# Reading the interface of a minibinder for a bacterial CENP-V/GFA protein

The target is a bacterial CENP-V/GFA domain-containing protein.

Target sequence: MGNGNEKVTGGCMCGAVRYEAPAPHSVIYCHCRDCRRHSGAPVVSFVGYLKNDVKWSGTERDIYNSSPNIERGFCSKCGTPLTWEGNVEELGGDLIEIFIGTTDTPDAYVPQFHIWHDERIKWLETVDELPRYHGWAHDGSEPYSHGPVAPGSSD

Starting binder sequence: GMTLEEQIADTKAQIEEVRRQIKIVRDYYKANGIKASDEEYAAARRALFNRFFYLLHELNELRRKAKQ

Predicted structure:
């Protein structure tokens, strides 16, 4: 596991948008289509927080409302994708997920599980024994695998 | 001590209790018009939120051990 006790700092490519946050409560892989399209990456990783625990500085991040109650933050000056933000009642409110690749120390935080694994790009698989969820991890679902899943497998 | 199956069941029960507490806290502050930026509300949510994820991680480690 990474060193989860240190605060997280980071920002966009051009430096206009910066953030500071405490140790994340979760570090995840997300395979969902919208996260892939927002980032242009075949899979993404996030450090997760309650939204009000993240402190922003510099230029304000811009927001794209991708669906009801879901906002996606980015830097309008350089285009860097920064966040997924949403209201999740099961967890007590507004959450923010920050793309781990925008942190100053991305090696410090190691993903703990995979969400939306059914939406993964099938030729891409990480070699780990982390739990894989069909959808969300926080809705009472159980993981359907604790390891790689062969292409074409649905379970 | 507890078997691995018993540890899993106990951890699941603790998670469900934390879910109930999160809902109670949210509903109380929402009904009283208290905003997410309120320091007392934020602190209560953070404590429960961190405990939820701590327990989820413990559960997943127990599940991994049970498959070995």
């Amino acid at each position: 596991m990474g060193n989860g006790n240190e605060k997280v700092t980071g920002g966009c490519m051009c430096g206009a948008v910066r953030y500071e946050a405490p140790a994340p409560h979760s570090v995840i892989y997300c395979h969902c289509r919208d996260c892939r399209r927002h980032s242009g990456a075949p899979v993404v990783s996030f450090v997760g927080y309650l939204k009000n625990d993240v402190k922003w500085s510099g230029t304000e991040r811009d927001i794209y409302n991708s669906s009801p109650n879901i906002e996606r933050g980015f830097c309008s000056k350089c285009g860097t994708p920064l966040t997924w933000e949403g209201n999740v009642e099961e967890l007590g409110g507004d959450l923010i997920e920050i793309f781990i690749g925008t942190t100053d120390t991305p090696d410090a935080y190691v993903p703990q599980f995979h969400i939306w694994h059914d939406e993964r790009i099938k030729w891409l698989e990480t070699v780990d024994e982390l739990p894989r969820y069909h959808g969300w991890a926080h809705d009472g679902s159980e993981p359907y695998s604790h390891g790689p899943v062969a292409p074409g497998s649905s379970d | 001590g507890m078997t691995l199956e018993e540890q899993i069941a106990d951890t699941k029960a603790q998670i469900e209790e934390v879910r109930r507490q999160i809902k109670i806290v949210r509903d109380y502050y929402k009904a009283n018009g208290i905003k997410a930026s309120d320091e007392e509300y934020a602190a209560a949510r953070r404590a429960l939120f961190n405990r939820f994820f701590y327990l989820l991680h413990e559960l997943n480690e127990l599940r991994r051990k049970a498959k070995q």

Every structure and effect on binding here is a computed estimate, presumably a sensible one, and none has been measured.

## 1. R63H

Our first template is the starting binder. Its Arg63, on helix 2, forms a salt bridge with target Glu142 and lies against Pro143 and His146. Is R63H bad news for binding?

Result: Yes, predicted binding suffers, and the template stays. The variant cannot be placed reliably on the target. Histidine, shorter and mostly uncharged, is probably a poor substitute beside Glu142.

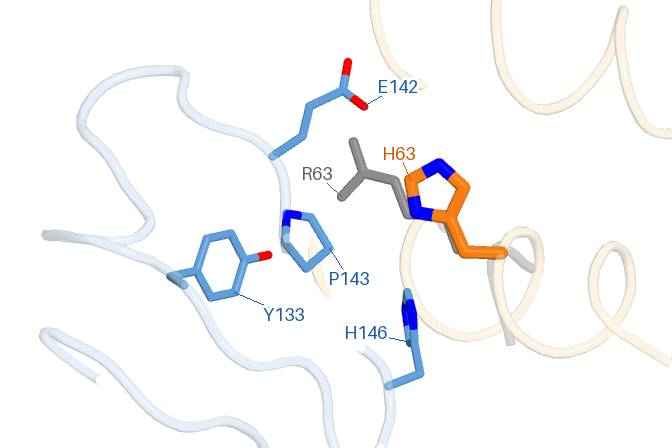
R63H near target Glu142, Pro143 and His146, with the old side chain gray, the new one orange and target residues blue. In every panel, a dashed line is a polar contact in that particular model; the text counts only contacts that most of the models share.

## 2. L56Y

Binder Leu56, also on helix 2, rests against target Phe113. How does the L56Y variant bind compared with the template?

Result: It is predicted to bind more weakly, and we set it aside. Its position on the target is uncertain, but a space that suits leucine may not accommodate a larger ring tipped with a hydroxyl.

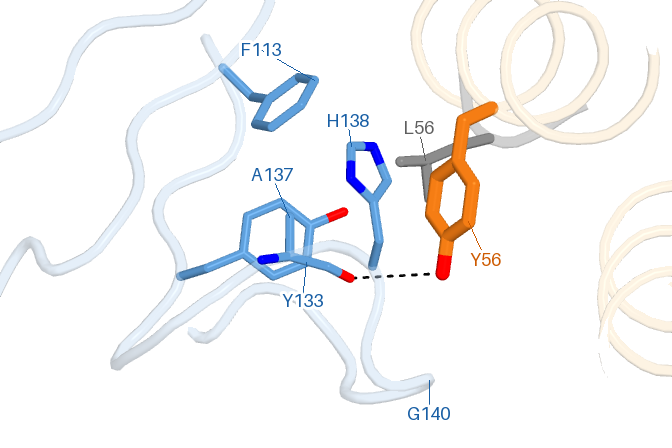
L56Y with target Phe113, Tyr133, Ala137 and His138.

## 3. R63Y and K67G

Binder Arg63 pairs with target Glu142, while Lys67, near the end of helix 2, touches target His146. Do R63Y and K67G together leave the target more firmly bound?

Result: No, about as firmly in the prediction, so the template is unchanged. Tyr63 lies against target Pro131 and Pro143, its backbone hydrogen bonding to His146, which Gly67 only grazes. Nearby, binder Asn60 takes over contact with target Phe113 from Leu56. The new packing may offset the lost salt bridge.

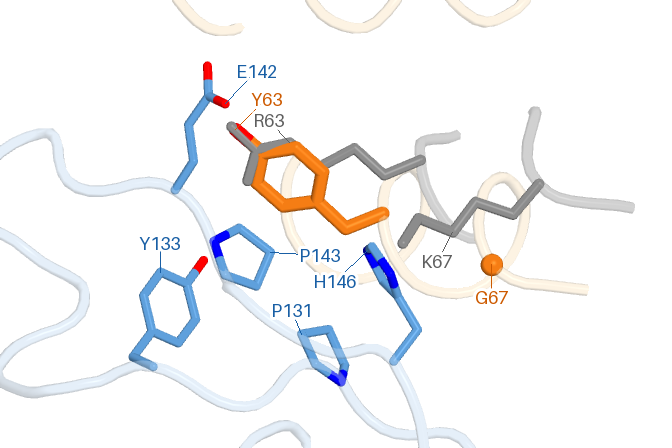
R63Y and K67G with target Pro131, Glu142, Pro143 and His146.

## 4. R46P and F52V

On helix 2, Arg46 touches target Leu50 and forms a salt bridge with Asp53; binder Phe52 meets target Leu91 and His138. What is the impact of R46P with F52V?

Result: Predicted binding strength decreases, and neither replacement is kept. No dependable arrangement emerges. Proline may disrupt the helix as well as remove the charge, and valine may leave a gap, but we cannot separate their effects.

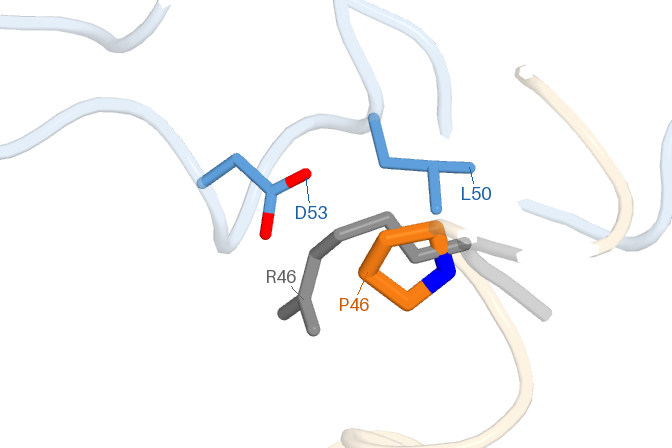
R46P near target Leu50 and Asp53, with the variant overlaid on the template's pose.

## 5. A36Q

Ala36, in the loop between the binder's helices, only brushes target Asn52. How does binding shift, if at all, with A36Q?

Result: Predicted binding shifts upward, and this variant becomes the template. Gln36 rests on target Gly93 and hydrogen bonds to the backbone of Asp94, while its own backbone bonds to Asn52. Binder Arg46 loses its packing against target Asp53 but keeps the salt bridge. A polar side chain plausibly suits this polar surface better than alanine does.

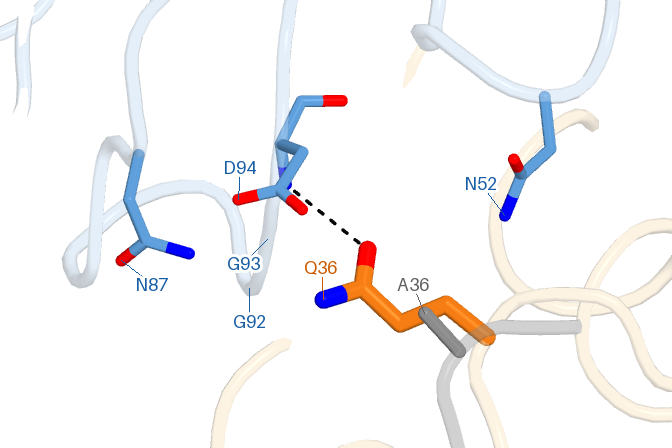
A36Q with target Asn52, Gly93 and Asp94.

## 6. R46W

Binder Arg46 now meets the target through its salt bridge to Asp53. Is R46W favorable or unfavorable for binding?

Result: Unfavorable, as modelled, so arginine stays. Trp46 contacts target His25, Gly48, Tyr49 and Leu95, and the binder sits differently. The bulky ring finds partners, but apparently they do not make up for the charge pair and the earlier fit.

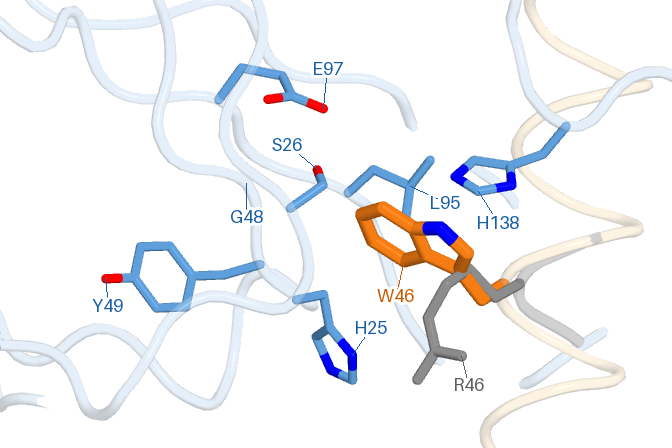
R46W near target His25, Gly48, Tyr49 and Leu95, with the template overlaid on the variant's pose.

## 7. S37N and F53L

Ser37, in the binder's loop, scarcely reaches target Asn52, whereas Phe53 on helix 2 sits against target His25, Ser26 and Leu91. Does S37N with F53L spell trouble?

Result: Yes, predicted binding suffers badly, and we keep the template. There is no trustworthy complex to inspect. Losing the aromatic ring is the likelier cause, given its contacts, although the loop replacement may contribute.

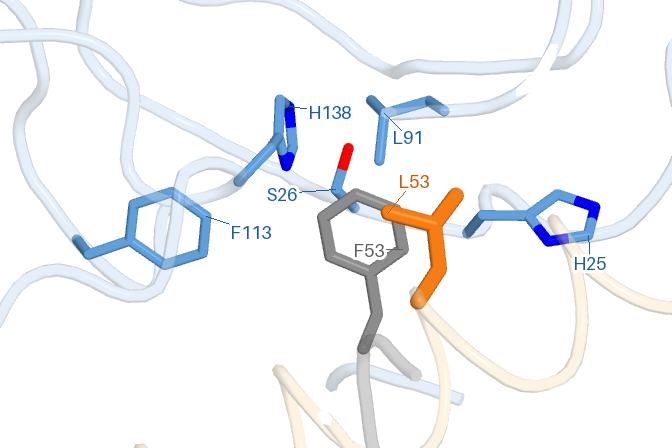
F53L with target His25, Ser26 and Leu91.

## 8. Q36L and K67H

Binder Gln36 touches target Gly93 and makes hydrogen bonds with Asn52 and Asp94; binder Lys67 now only skims target His146. How does the variant with Q36L and K67H compare with the template?

Result: It is expected to bind far more weakly and is dropped. Its placement is unresolved. Leucine's side chain cannot hydrogen bond and may suit this polar patch poorly, but K67H cannot be cleared of blame.

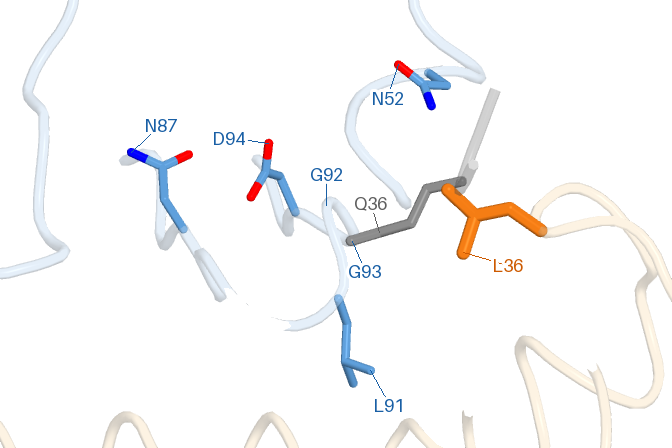
Q36L with target Asn52, Gly93 and Asp94.

## 9. R19P and F53L

Arg19, on helix 1, hydrogen bonds to the backbone of target His138, and binder Phe53 covers target His25, Ser26 and Leu91. Is the target held more firmly with R19P and F53L?

Result: No, less firmly by prediction, and the template stands. No binding mode is clear. Proline cannot supply that hydrogen bond and may bend helix 1, while leucine offers less surface than phenylalanine; either could matter.

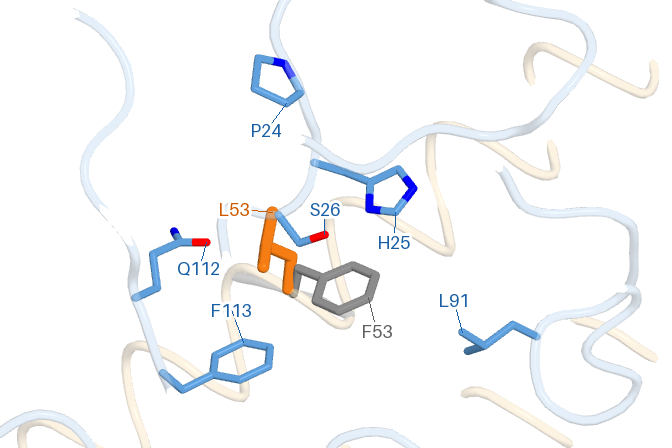
F53L near target His25, Ser26 and Leu91, with the variant superimposed on the template's pose.

## 10. F53Y

Consider binder Phe53 alone, with its ring against target His25, Ser26 and Leu91. What does F53Y, which adds a hydroxyl, do to binding strength?

Result: Computed binding strength is essentially unaffected, and we retain phenylalanine. Tyr53 still meets target His25 and Ser26, though no longer Leu91. Keeping an aromatic ring here may be enough.

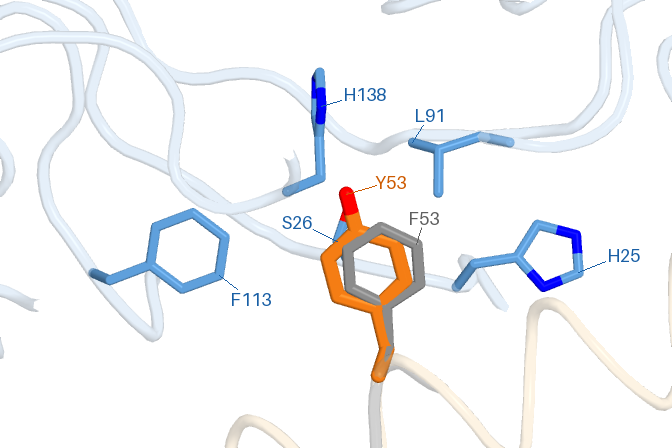
F53Y with target His25, Ser26 and Leu91.

## 11. Q36D

Return to binder Gln36, which engages target Asn52, Gly93 and Asp94. Which way, if any, does binding shift with the shorter, acidic side chain of Q36D?

Result: Predicted binding hardly shifts, and glutamine stays. Asp36 has only a glancing contact with target Asn52, so glutamine's contacts do not by themselves explain its advantage over alanine. Polar character in this loop may count for more than any particular hydrogen bond.

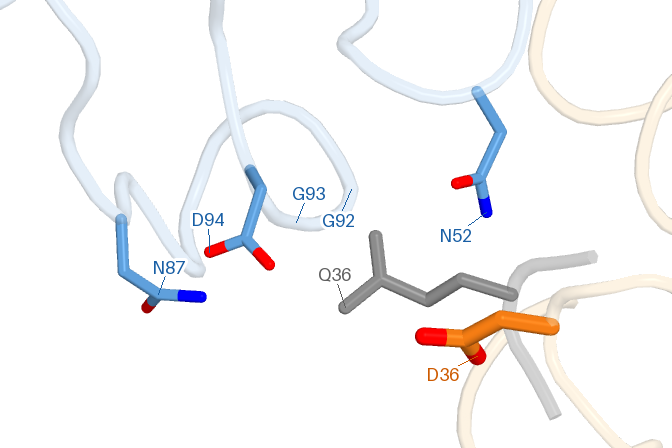
Q36D with target Asn52, Gly93 and Asp94.

## 12. F53A and L56Y

Binder Phe53 lies against target His25, Ser26 and Leu91. One helical turn along, Leu56 touches target Phe113 and Ala137. Is F53A with L56Y favorable or unfavorable?

Result: Strongly unfavorable in the prediction, so neither goes forward. The variant finds no convincing seat on the target. L56Y alone is already a setback in the starting binder, and stripping the ring from position 53 probably adds a cavity.

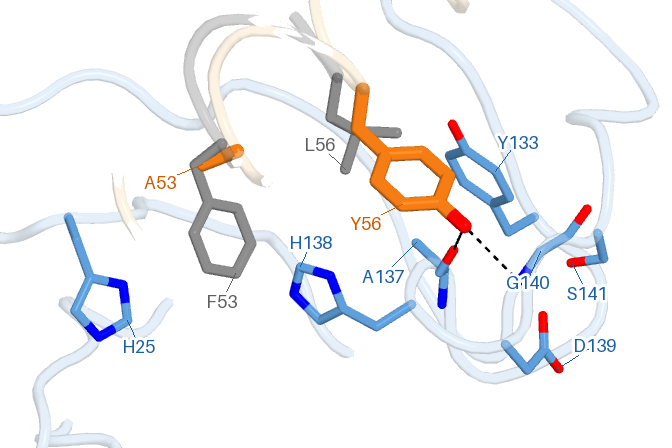
F53A and L56Y with target His25, Tyr133, Ala137 and His138.

## 13. R63E

Binder Arg63 offers a positive charge to target Glu142 and also touches Pro143 and His146. Is the charge reversal R63E bad news?

Result: Yes, modelled binding suffers, and arginine remains. The new contacts are uncertain, but glutamate would turn attraction to target Glu142 into repulsion, with no broad ring to compensate.

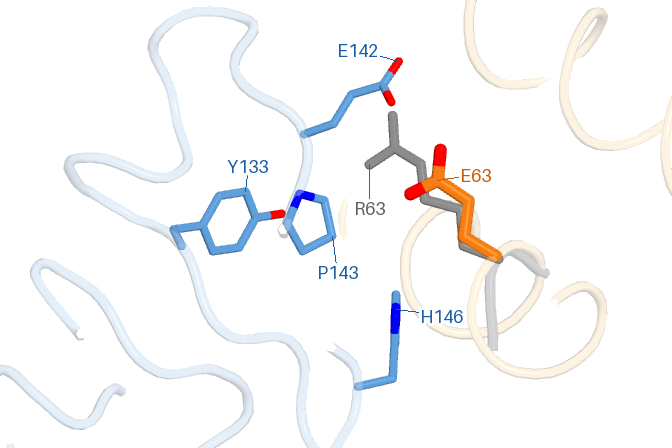
R63E near target Glu142, Pro143 and His146, with the variant overlaid on the template's pose.

## 14. K30L

Lys30, on helix 1, makes only marginal contact with target Glu89. How does the K30L variant bind relative to the template?

Result: It is predicted to bind much as the template does, and is not adopted. Leu30 has no consistent partner on the target. Lysine seems to contribute little in this template, leaving little to lose.

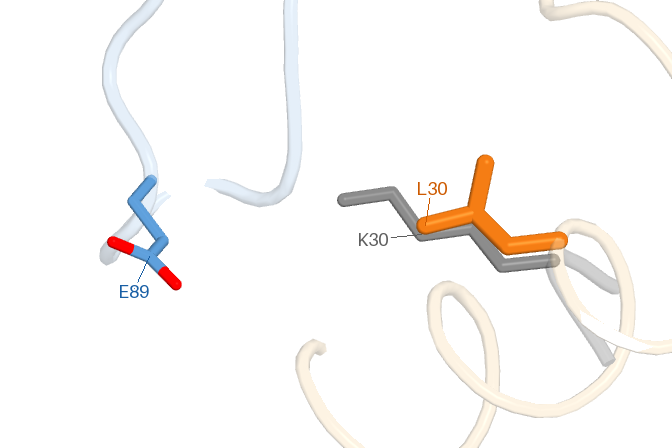
K30L with target Glu89.

## 15. R46H and L56R

Binder Arg46 pairs with target Asp53, and binder Leu56 nestles against target Phe113 and Ala137. Do R46H and L56R give a firmer hold?

Result: No, the expected hold is far less firm, and the template is retained. The complex is too uncertain to read. Histidine probably forfeits the salt bridge while arginine brings charge to a nonpolar patch, though their separate costs are unknown.

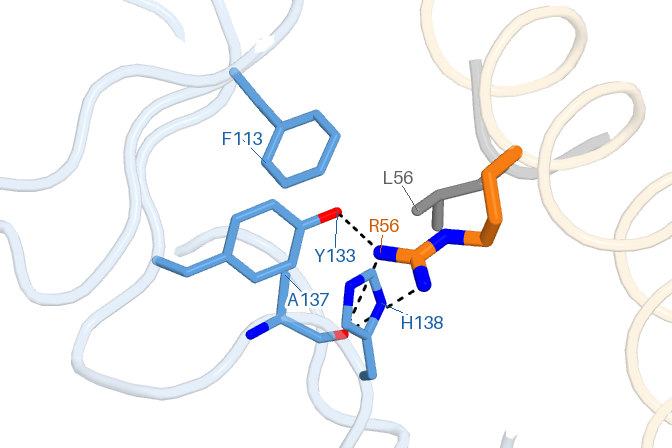
L56R with target Phe113, Tyr133, Ala137 and His138.

## 16. R63N

The long side chain of binder Arg63 reaches target Glu142, Pro143 and His146. What impact does R63N, with its short, neutral amide, have?

Result: Predicted binding strength decreases, so we keep arginine. No well-defined docking emerges. Asparagine presumably supplies neither arginine's salt bridge nor the broad packing surface of tyrosine.

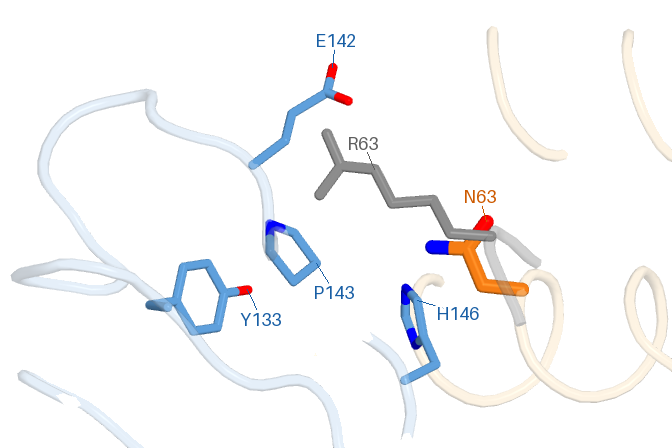
R63N with target Glu142, Pro143 and His146.

## 17. F49V

Phe49, on helix 2, presses against target Leu50, Leu91 and Leu95. How does binding shift, if at all, with the smaller side chain of F49V?

Result: Predicted binding shifts sharply upward, and this is our new template. Val49 keeps target Leu50 and Leu91, and touches His25 instead of Leu95. Binder Arg45 gains contact with target Gly93 and hydrogen bonds to the backbones of Leu91 and Asp94, while binder Gln36 loses its bond to target Asn52. A compact nonpolar residue may let the helix settle closer to the target loop around Leu91.

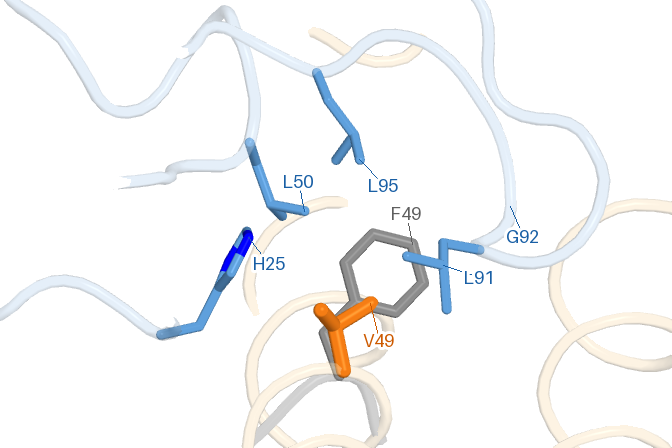
F49V with target His25, Leu50, Leu91 and Leu95.

## 18. Y29A and A42L

Tyr29, on helix 1, has no lasting contact with the target, and Ala42, on helix 2, just reaches target Leu50. Is Y29A with A42L favorable or unfavorable?

Result: Favorable for predicted binding, and both are carried forward. Leu42 lies against target Leu50, Asn52 and Asp53, while Ala29 still lacks a steady partner. Binder Leu56 loses contact with target Phe113. Leucine filling spare room at the interface is a plausible explanation, but neither replacement is tested alone.

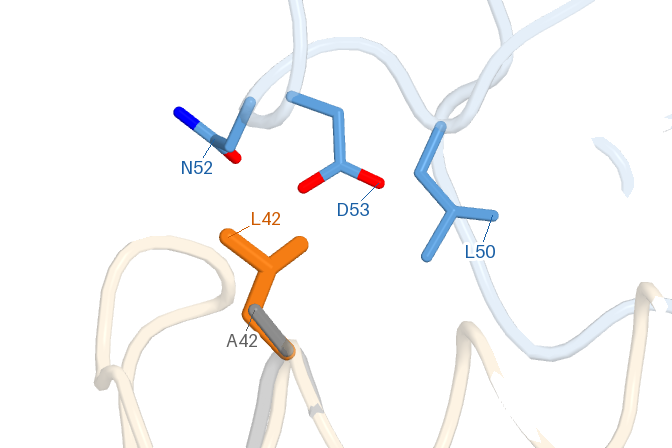
A42L with target Leu50, Asn52 and Asp53.

## What this target wants from a binder

Variant 18 is the best of the series. It carries Y29A, A36Q, A42L and F49V, has a confidently modelled interface, and is predicted to bind far better than the starting design.

Final binder sequence: GMTLEEQIADTKAQIEEVRRQIKIVRDYAKANGIKQSDEEYLAARRALVNRFFYLLHELNELRRKAKQ

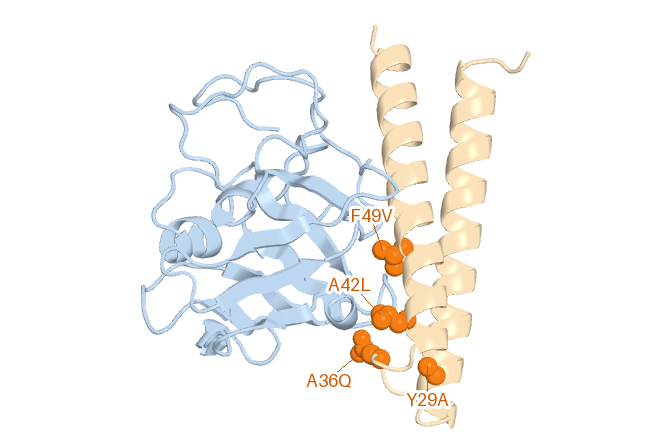
The final complex, with the target pale blue, the binder pale orange and the side chains that differ from the start as orange spheres.

The predictions favor a nonpolar face on helix 2, sized to fit around target His25, Leu50 and Leu91. Valine is much preferred to phenylalanine at binder position 49, while position 53 accepts phenylalanine or tyrosine. Phe52 and Leu42 extend this face, although the evidence for each comes from paired replacements. Ile22 joins it from helix 1.

Around that face, the predictions favor polar and positively charged side chains. Binder Arg46 pairs with target Asp53, and Arg63 with target Glu142; tyrosine at 63 is tolerated alongside K67G. Binder Arg45 hydrogen bonds to the target backbone at Leu91 and Gly92, and loop position 36 does about equally well with glutamine or aspartate. The final model also links binder Lys12 to target Glu142, Arg19 to the backbone of target His138, Arg26 and Lys30 to target Glu89, Asn60 to target Tyr133, and Arg64 to target Glu129, though no variant shows these to be necessary.

The predictions argue against histidine, asparagine or glutamate at binder position 63, tryptophan at 46 and tyrosine at 56. With less certainty, because the replacements come in pairs, they also discourage proline within the helices, leucine at 36, histidine at 46, arginine at 56 and loss of the aromatic ring at 52 or 53.